# Fitting a nanobody to a Persephonella PH domain-containing protein

A protein surface that mixes charged and nonpolar groups sets a binder two tasks at once. The nonpolar groups offer surface to bury, but any charge stripped of water in the process needs a new partner. The site considered here, on a PH domain-containing protein from Persephonella, posed this problem across a stretch made mostly of strands and loops.

Target sequence: MFVQIDEGVYINSDMVTAVELSVVSSEPYGEIFRWAFYTNAGEKSVFFSKDFDSREEAENWFENIRFMINKG

Starting nanobody (VHH) sequence: QVQLVESGGGVVQPGRSLRLSCAASGFTFSDNRMGWYRQAPGKQRELVASIYSSGSKTFYADSVKGRFTISRDNSKNTMYLQMNSLKPEDTAVYYCAKYKLIGYTLREYWGQGTQVTVSS

Backbone model:
Amino acid sequence: MFVQIDEGVYINSDMVTAVELSVVSSEPYGEIFRWAFYTNAGEKSVFFSKDFDSREEAENWFENIRFMINKG
Amino acid sequence: QVQLVESGGGVVQPGRSLRLSCAASGFTFSDNRMGWYRQAPGKQRELVASIYSSGSKTFYADSVKGRFTISRDNSKNTMYLQMNSLKPEDTAVYYCAKYKLIGYTLREYWGQGTQVTVSS
Repeated sequence: MFVQIDEGVYINSDMVTAVELSVVSSEPYGEIFRWAFYTNAGEKSVFFSKDFDSREEAENWFENIRFMINKG
Repeated sequence: QVQLVESGGGVVQPGRSLRLSCAASGFTFSDNRMGWYRQAPGKQRELVASIYSSGSKTFYADSVKGRFTISRDNSKNTMYLQMNSLKPEDTAVYYCAKYKLIGYTLREYWGQGTQVTVSS
């Protein structure tokens, strides 16, 4: 099924092959957290979740998404 | 189409207060960090204050700390800057800004700005 992971970004949960936390440092704002979803969808193989303010917020969001992905 | 519309600027005497508002549309406001920047004539644009998407953490430039307060109301898609004890050096165009990572690039979105003039 398609799962929304960001504004205008949907992934097919059946095609997710790997997920990892991505952390990007931005000089004025510090660290920005987001999830990278790896898929076999054509030429684009990675899709990013929305940005999160903290690791905890990212992990809480992922717990809900992980349940949906695991159910297929 | 991201839209950021600032309001509340004006001409005030030193020591007075102004409250700026930024009305946001075209994106999920509660998922985005926001900030206020300002640019005085002949100077580079500088960060004044920023706020986490939930409002849980704020940052202020040293020049405004203790005088300015950034806040947001995610139910109204609006960010605010309360500016107290205004000084002539606060005279600038104030810009609402949002940031988002697109791929590996930090993309910036800006409003058109609102003029704040502090003069006796």

Every structure and binding outcome described here was computed rather than measured. Residues are numbered sequentially along each chain, not by an antibody scheme. Each mutant was made from, and compared with, the best design up to that point, called the current lead.

## Threonine in place of Arg33

The predicted effect of threonine in place of Arg33 on binding was negative. This CDR1 arginine had formed a salt bridge with target Asp53 and hydrogen bonds to the target backbone at Tyr29, Glu31 and Asp53. The mutant could not be placed reliably on the target, but a short, neutral threonine presumably could not span those partners. Arg33 stayed.

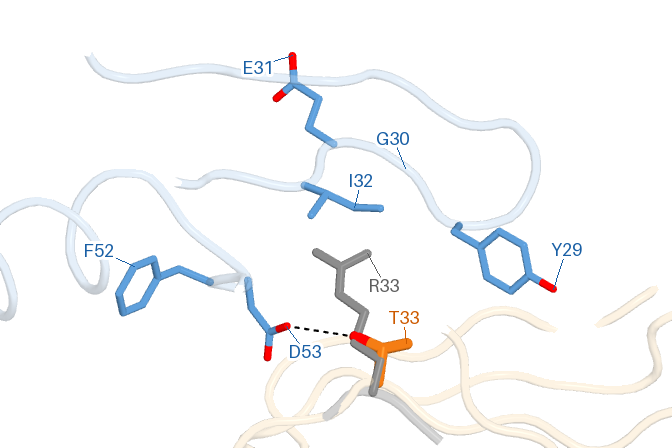
Threonine (orange) in place of Arg33 (gray), with target residues in blue, including Tyr29, Glu31 and Asp53. In every panel, a dashed line is a polar contact in that particular model; only those that persist from model to model count as bonds in the text.

## Lysine in place of Tyr52

Lysine in place of Tyr52 was expected to weaken binding. The CDR2 tyrosine had rested against target Asp53. Although lysine might seem a natural partner for an aspartate, no dependable bound structure emerged, hinting that the broad ring mattered more than an added charge. The tyrosine was kept.

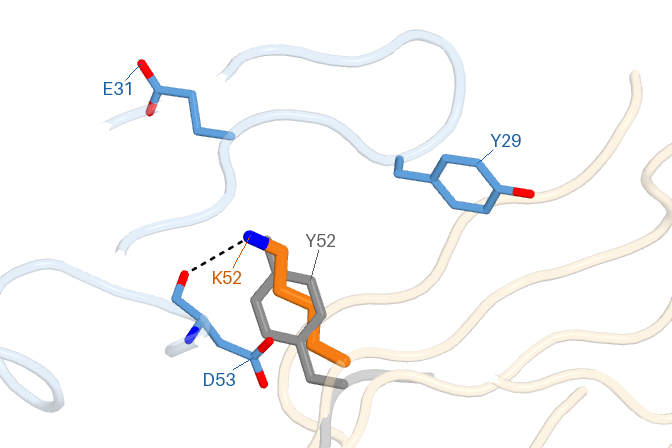
Lysine in place of Tyr52, with target Tyr29, Glu31 and Asp53.

## Glycine in place of Thr28

Incorporating glycine in place of Thr28 left predicted affinity about the same. This CDR1 residue hydrogen-bonded to target Glu7 through its backbone, which glycine did as well. The edit was not carried forward.

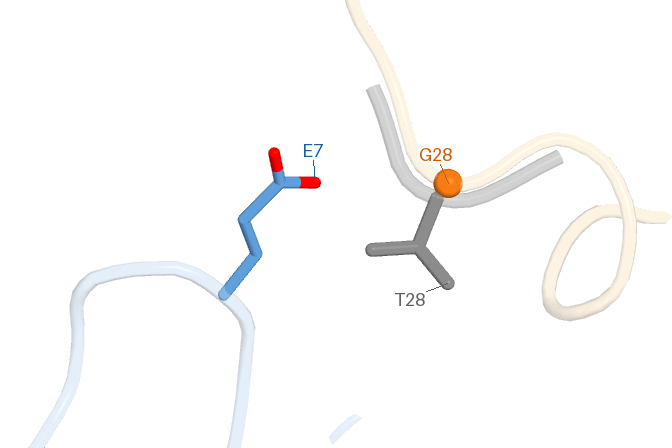
Glycine in place of Thr28, with target Glu7.

## Asparagine in place of Asp31

Next came asparagine in place of Asp31, which made little difference to modelled binding. The CDR1 aspartate had lain against target Lys50 in a salt bridge. The neutral amide made a hydrogen bond instead, and binder Glu108 gained contact with target Tyr29. The charge appeared dispensable, but the current lead stood.

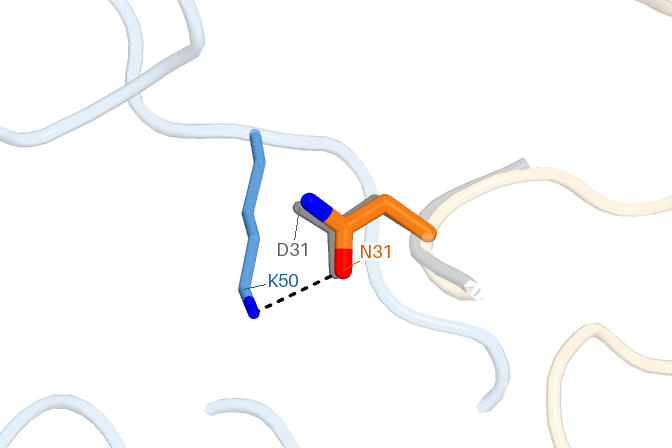
Asparagine in place of Asp31, with target Lys50.

## Leucine in place of Arg33

Judged against the current lead, leucine in place of Arg33 diminished predicted binding. Leucine nestled against target Tyr29 and Ile32 but could supply none of arginine's polar bonds. Binder Tyr52 and Ser54 gained hydrogen bonds to the target, while framework Tyr37 lost its bond to target Tyr29. The new contacts apparently fell short of the old, and the edit was dropped.

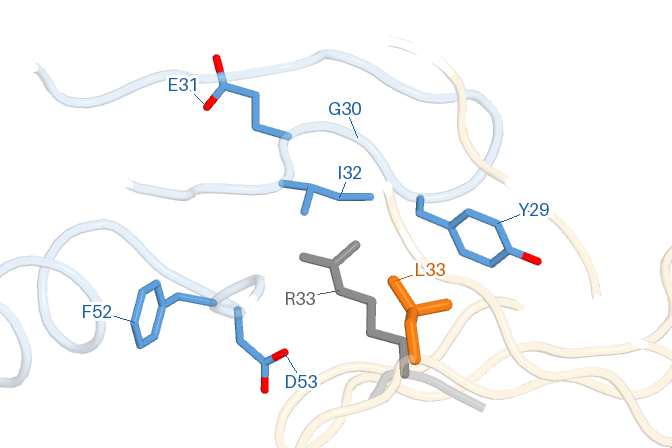
Leucine in place of Arg33, with target Tyr29, Ile32 and Asp53.

## Phenylalanine in place of Arg33

The computed effect of phenylalanine in place of Arg33 on binding was negative. The ring touched target Tyr29, Ile32 and Asp53, and binder Tyr52 and Ser54 again gained hydrogen bonds. Arg33 was retained. Together, the replacements suggested that this spot called for a long, positively charged hydrogen-bond donor, for which bulk was no substitute.

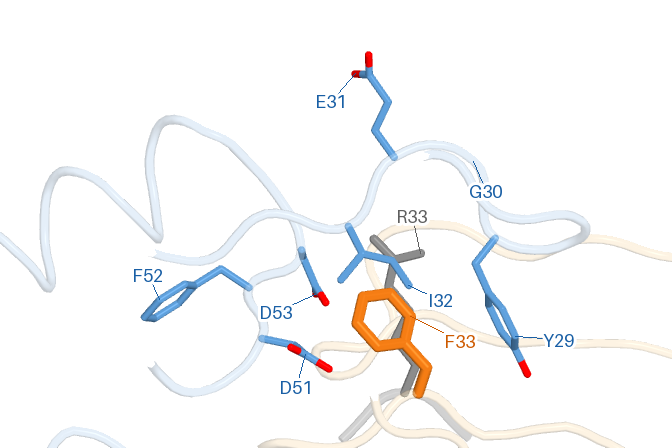
Phenylalanine in place of Arg33, with target Tyr29, Ile32 and Asp53.

## Lysine in place of Leu101

Lysine in place of Leu101 was expected to weaken binding greatly. This CDR3 leucine had fitted against target Val24, Ile32 and Arg34, with its backbone hydrogen-bonded to target Asp51. The mutant's position on the target was uncertain, but a positive charge would probably sit poorly among nonpolar side chains and beside an arginine. Leu101 stayed.

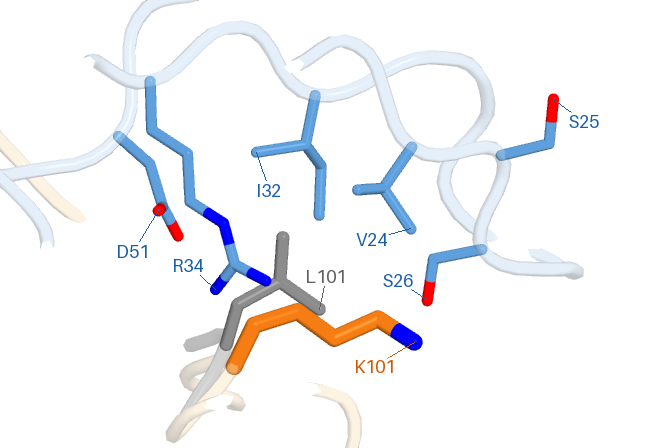
Lysine in place of Leu101, with target Val24, Ile32 and Arg34.

## Arginine in place of Glu108

Incorporating arginine in place of Glu108 boosted predicted affinity. The CDR3 glutamate had made no consistent contact, whereas arginine both lay against target Tyr29 and hydrogen-bonded to it. Its flat guanidinium group suits aromatic neighbors, and the charge reversal may also have suited a site rich in acids. This mutant became the current lead.

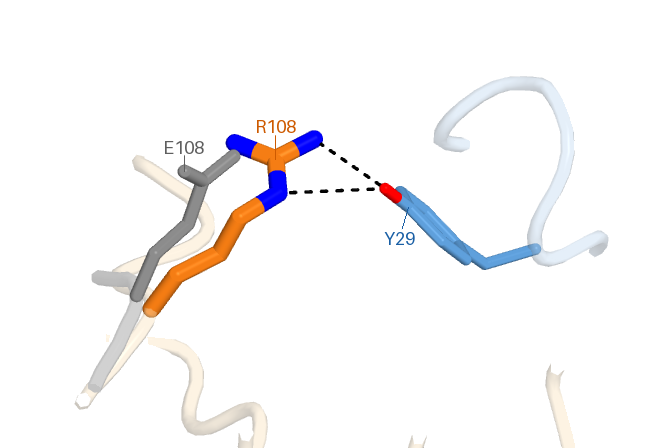
Arginine in place of Glu108, with target Tyr29.

## Asparagine in place of Lys100

Also in CDR3, asparagine in place of Lys100 hurt modelled binding. Lysine's salt bridge to target Asp6 vanished, asparagine only grazed target Asp51, and binder Leu101 lost its packing against that same Asp51. The amide probably lacked both the reach and the charge required, and lysine was kept.

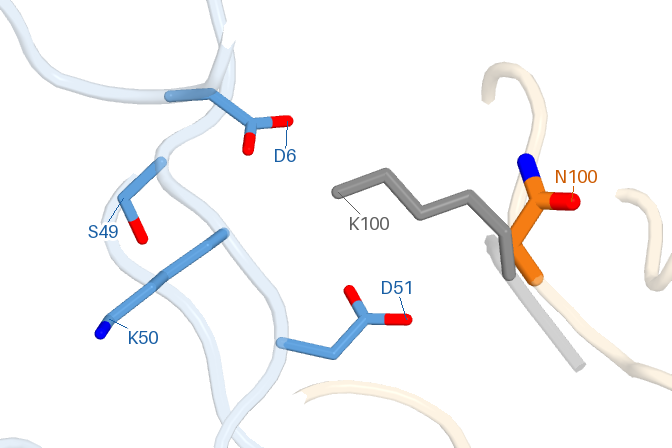
Asparagine in place of Lys100, with target Asp6 and Asp51.

## Tryptophan in place of Ser50

Judged against the current lead, tryptophan in place of Ser50 improved predicted binding. The CDR2 serine had touched target Tyr29. Tryptophan kept that contact and added a hydrogen bond to the backbone of target Pro28. Binder Arg33 and Ser54 each lost a hydrogen bond with target Asp53, but the large indole seemingly repaid the cost. Trp50 joined Arg108 in the current lead.

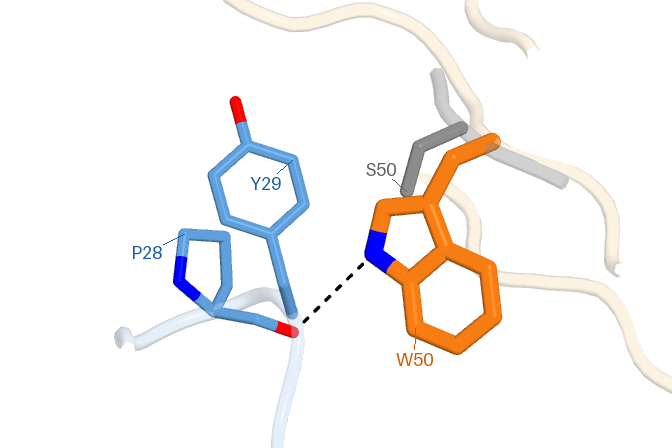
Tryptophan in place of Ser50, with target Pro28 and Tyr29.

## Histidine in place of Lys100

The predicted effect of histidine in place of Lys100 on binding was strongly negative. The salt bridge to target Asp6 again gave way to a glancing contact with target Asp51, and binder Leu106 parted from target Ile32. Histidine, shorter than lysine and mostly uncharged at neutral pH, likely shared asparagine's shortcomings. The edit was discarded.

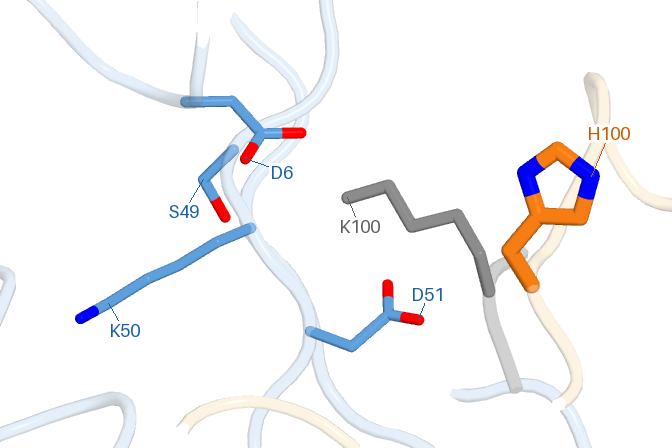
Histidine in place of Lys100, with target Asp6 and Asp51.

## Tryptophan in place of Asp31

Tryptophan in place of Asp31 was expected to improve binding. It gave up the salt bridge to target Lys50 but spread across target Asp6, Glu7 and Lys50, while binder Tyr104 lost its packing against target Phe48. Charged side chains also have carbon segments that a ring can cover, which may have helped. The edit was carried forward.

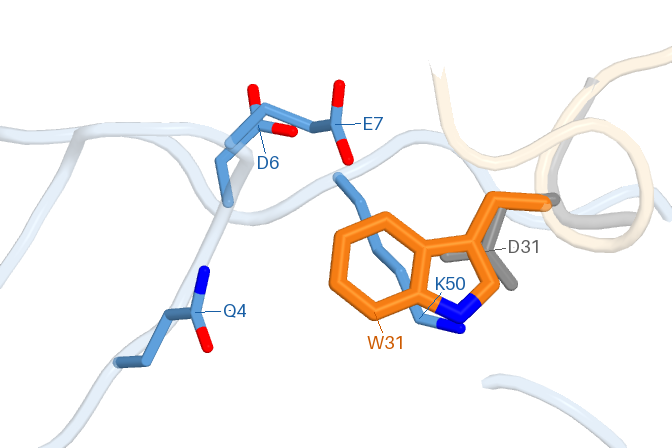
Tryptophan in place of Asp31, with target Asp6, Glu7 and Lys50.

## Tyrosine in place of Leu101

Incorporating tyrosine in place of Leu101 sharply reduced predicted affinity. Tyrosine still met target Val24, Ile32 and Arg34 and kept the backbone bond to target Asp51, though not the packing there. Binder Leu106 lost contact with target Ile32, while binder Arg33 and Tyr104 gained contacts. These modest shifts did not explain so large a drop, although the bigger ring may have fitted poorly. Leucine remained.

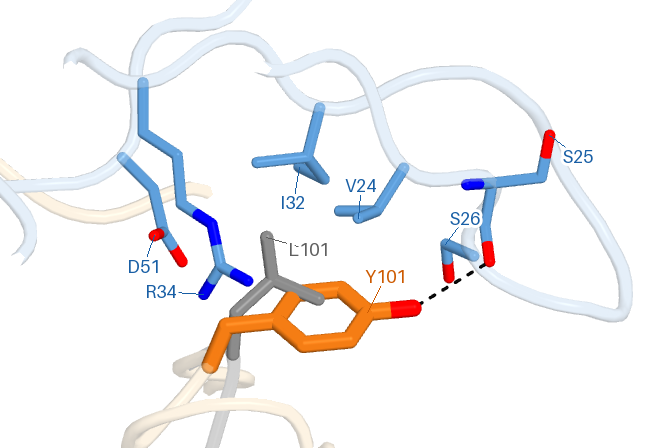
Tyrosine in place of Leu101, with target Val24, Ile32, Arg34 and Asp51.

## Phenylalanine in place of Tyr99

Phenylalanine in place of Tyr99, a nearby CDR3 edit, helped modelled binding. The tyrosine had hydrogen-bonded to target Tyr29 in the starting design, but in the current lead it only leaned against that residue, as did phenylalanine. Binder Arg33 gained a bond to the backbone of target Glu31, and framework Leu47 reached target Tyr29. Removing an idle hydroxyl may have eased burial of the ring. This mutant became the current lead.

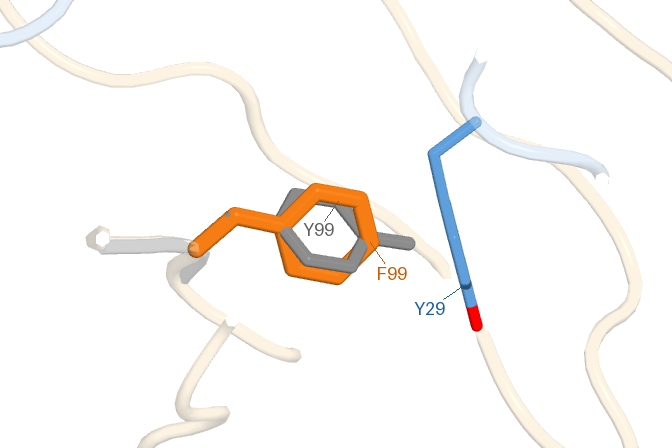
Phenylalanine in place of Tyr99, with target Tyr29.

## Aspartate in place of Trp31

Judged against the current lead, aspartate in place of Trp31 conferred no clear change in predicted binding. The salt bridge to target Lys50 returned, and contact with target Asp6 and Glu7 was lost. The contacts did not explain why tryptophan's earlier advantage failed to show with binder Phe99 present. Trp31 stayed.

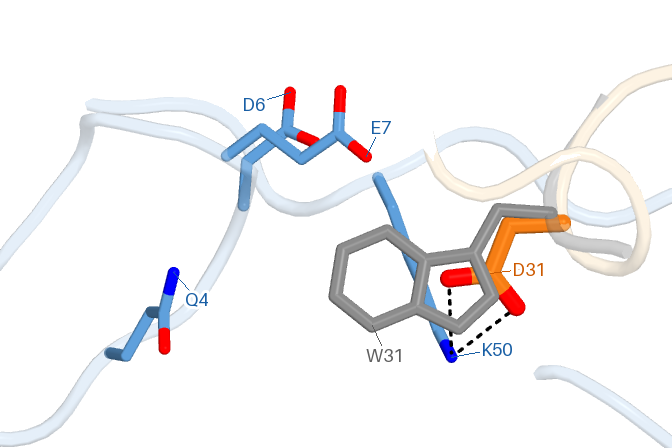
Aspartate in place of Trp31, with target Asp6, Glu7 and Lys50.

## Isoleucine in place of Tyr104

The computed effect of isoleucine in place of Tyr104 on binding was neutral. The CDR3 tyrosine had merely skimmed target Ser22, Val24, Arg34 and Phe48, and isoleucine brushed only Val24. Binder Leu101 gained a backbone bond to target Arg34, while binder Lys100 lost a salt bridge to target Asp51, perhaps an even trade. The edit was not adopted.

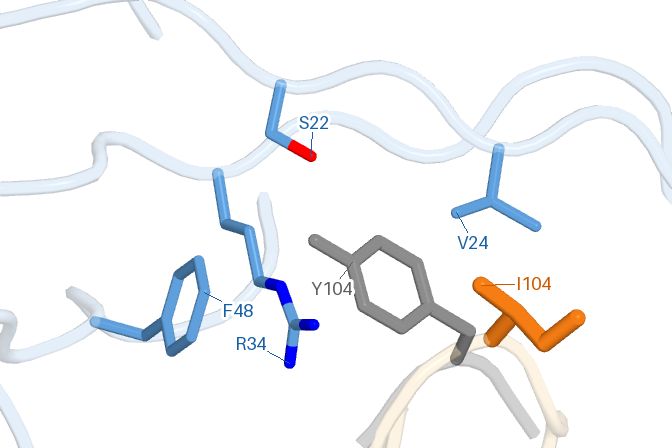
Isoleucine in place of Tyr104, with target Ser22, Val24, Arg34 and Phe48.

## Valine in place of Ile102

Valine in place of Ile102 was expected to leave binding as it was. Neither side chain at this CDR3 position engaged the target consistently, so trimming a carbon probably cost little. Ile102 was kept.

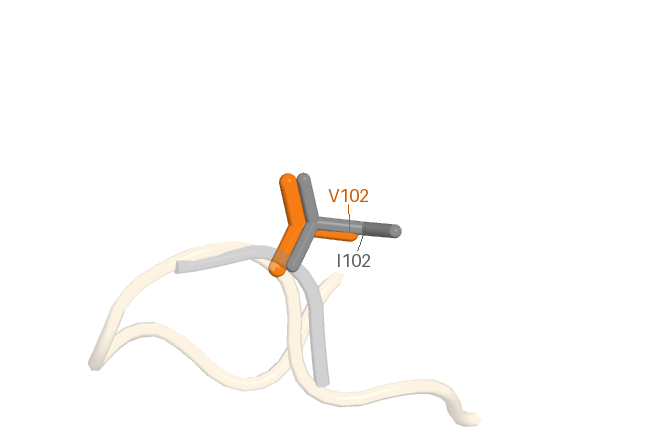
Valine in place of Ile102, with no target residue near enough to be drawn.

## The resulting design and the target's preferences

The best design carried tryptophan in place of both Asp31 and Ser50, phenylalanine in place of Tyr99, and arginine in place of Glu108. It was predicted to bind far better than the start, and its interface was modelled with confidence.

Final sequence: QVQLVESGGGVVQPGRSLRLSCAASGFTFSWNRMGWYRQAPGKQRELVAWIYSSGSKTFYADSVKGRFTISRDNSKNTMYLQMNSLKPEDTAVYYCAKFKLIGYTLRRYWGQGTQVTVSS

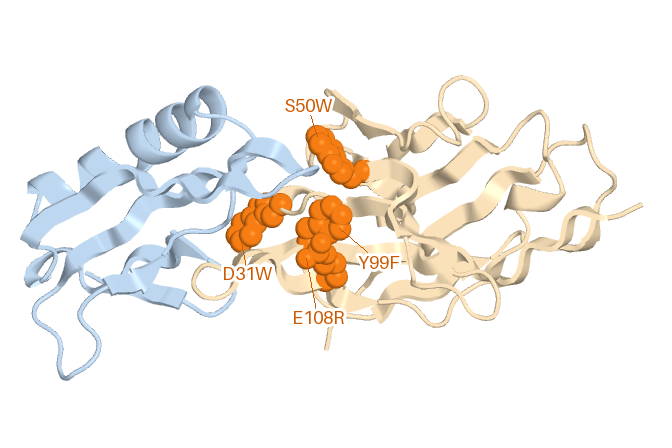
The final complex, with the target pale blue, the binder pale orange and the side chains that differ from the start as orange spheres.

The predictions favored a binder that surrounded target Tyr29 with flat side chains, namely Trp50, Phe99 and Arg108. They also favored long, positive side chains facing the acids, with binder Arg33 at target Asp53 and binder Lys100 at target Asp6 and Asp51. The patch around target Val24 and Ile32 was best served by the aliphatic Leu101 of the binder.

Binder position 31 accepted quite different side chains, with tryptophan ahead in only one background, and positions 28, 102 and 104 tolerated the replacements tried. The edits to avoid, by these predictions, were those that removed the positive charge at binder position 33 or 100, traded the ring at 52 for lysine, or put a charged or bulky aromatic side chain at 101.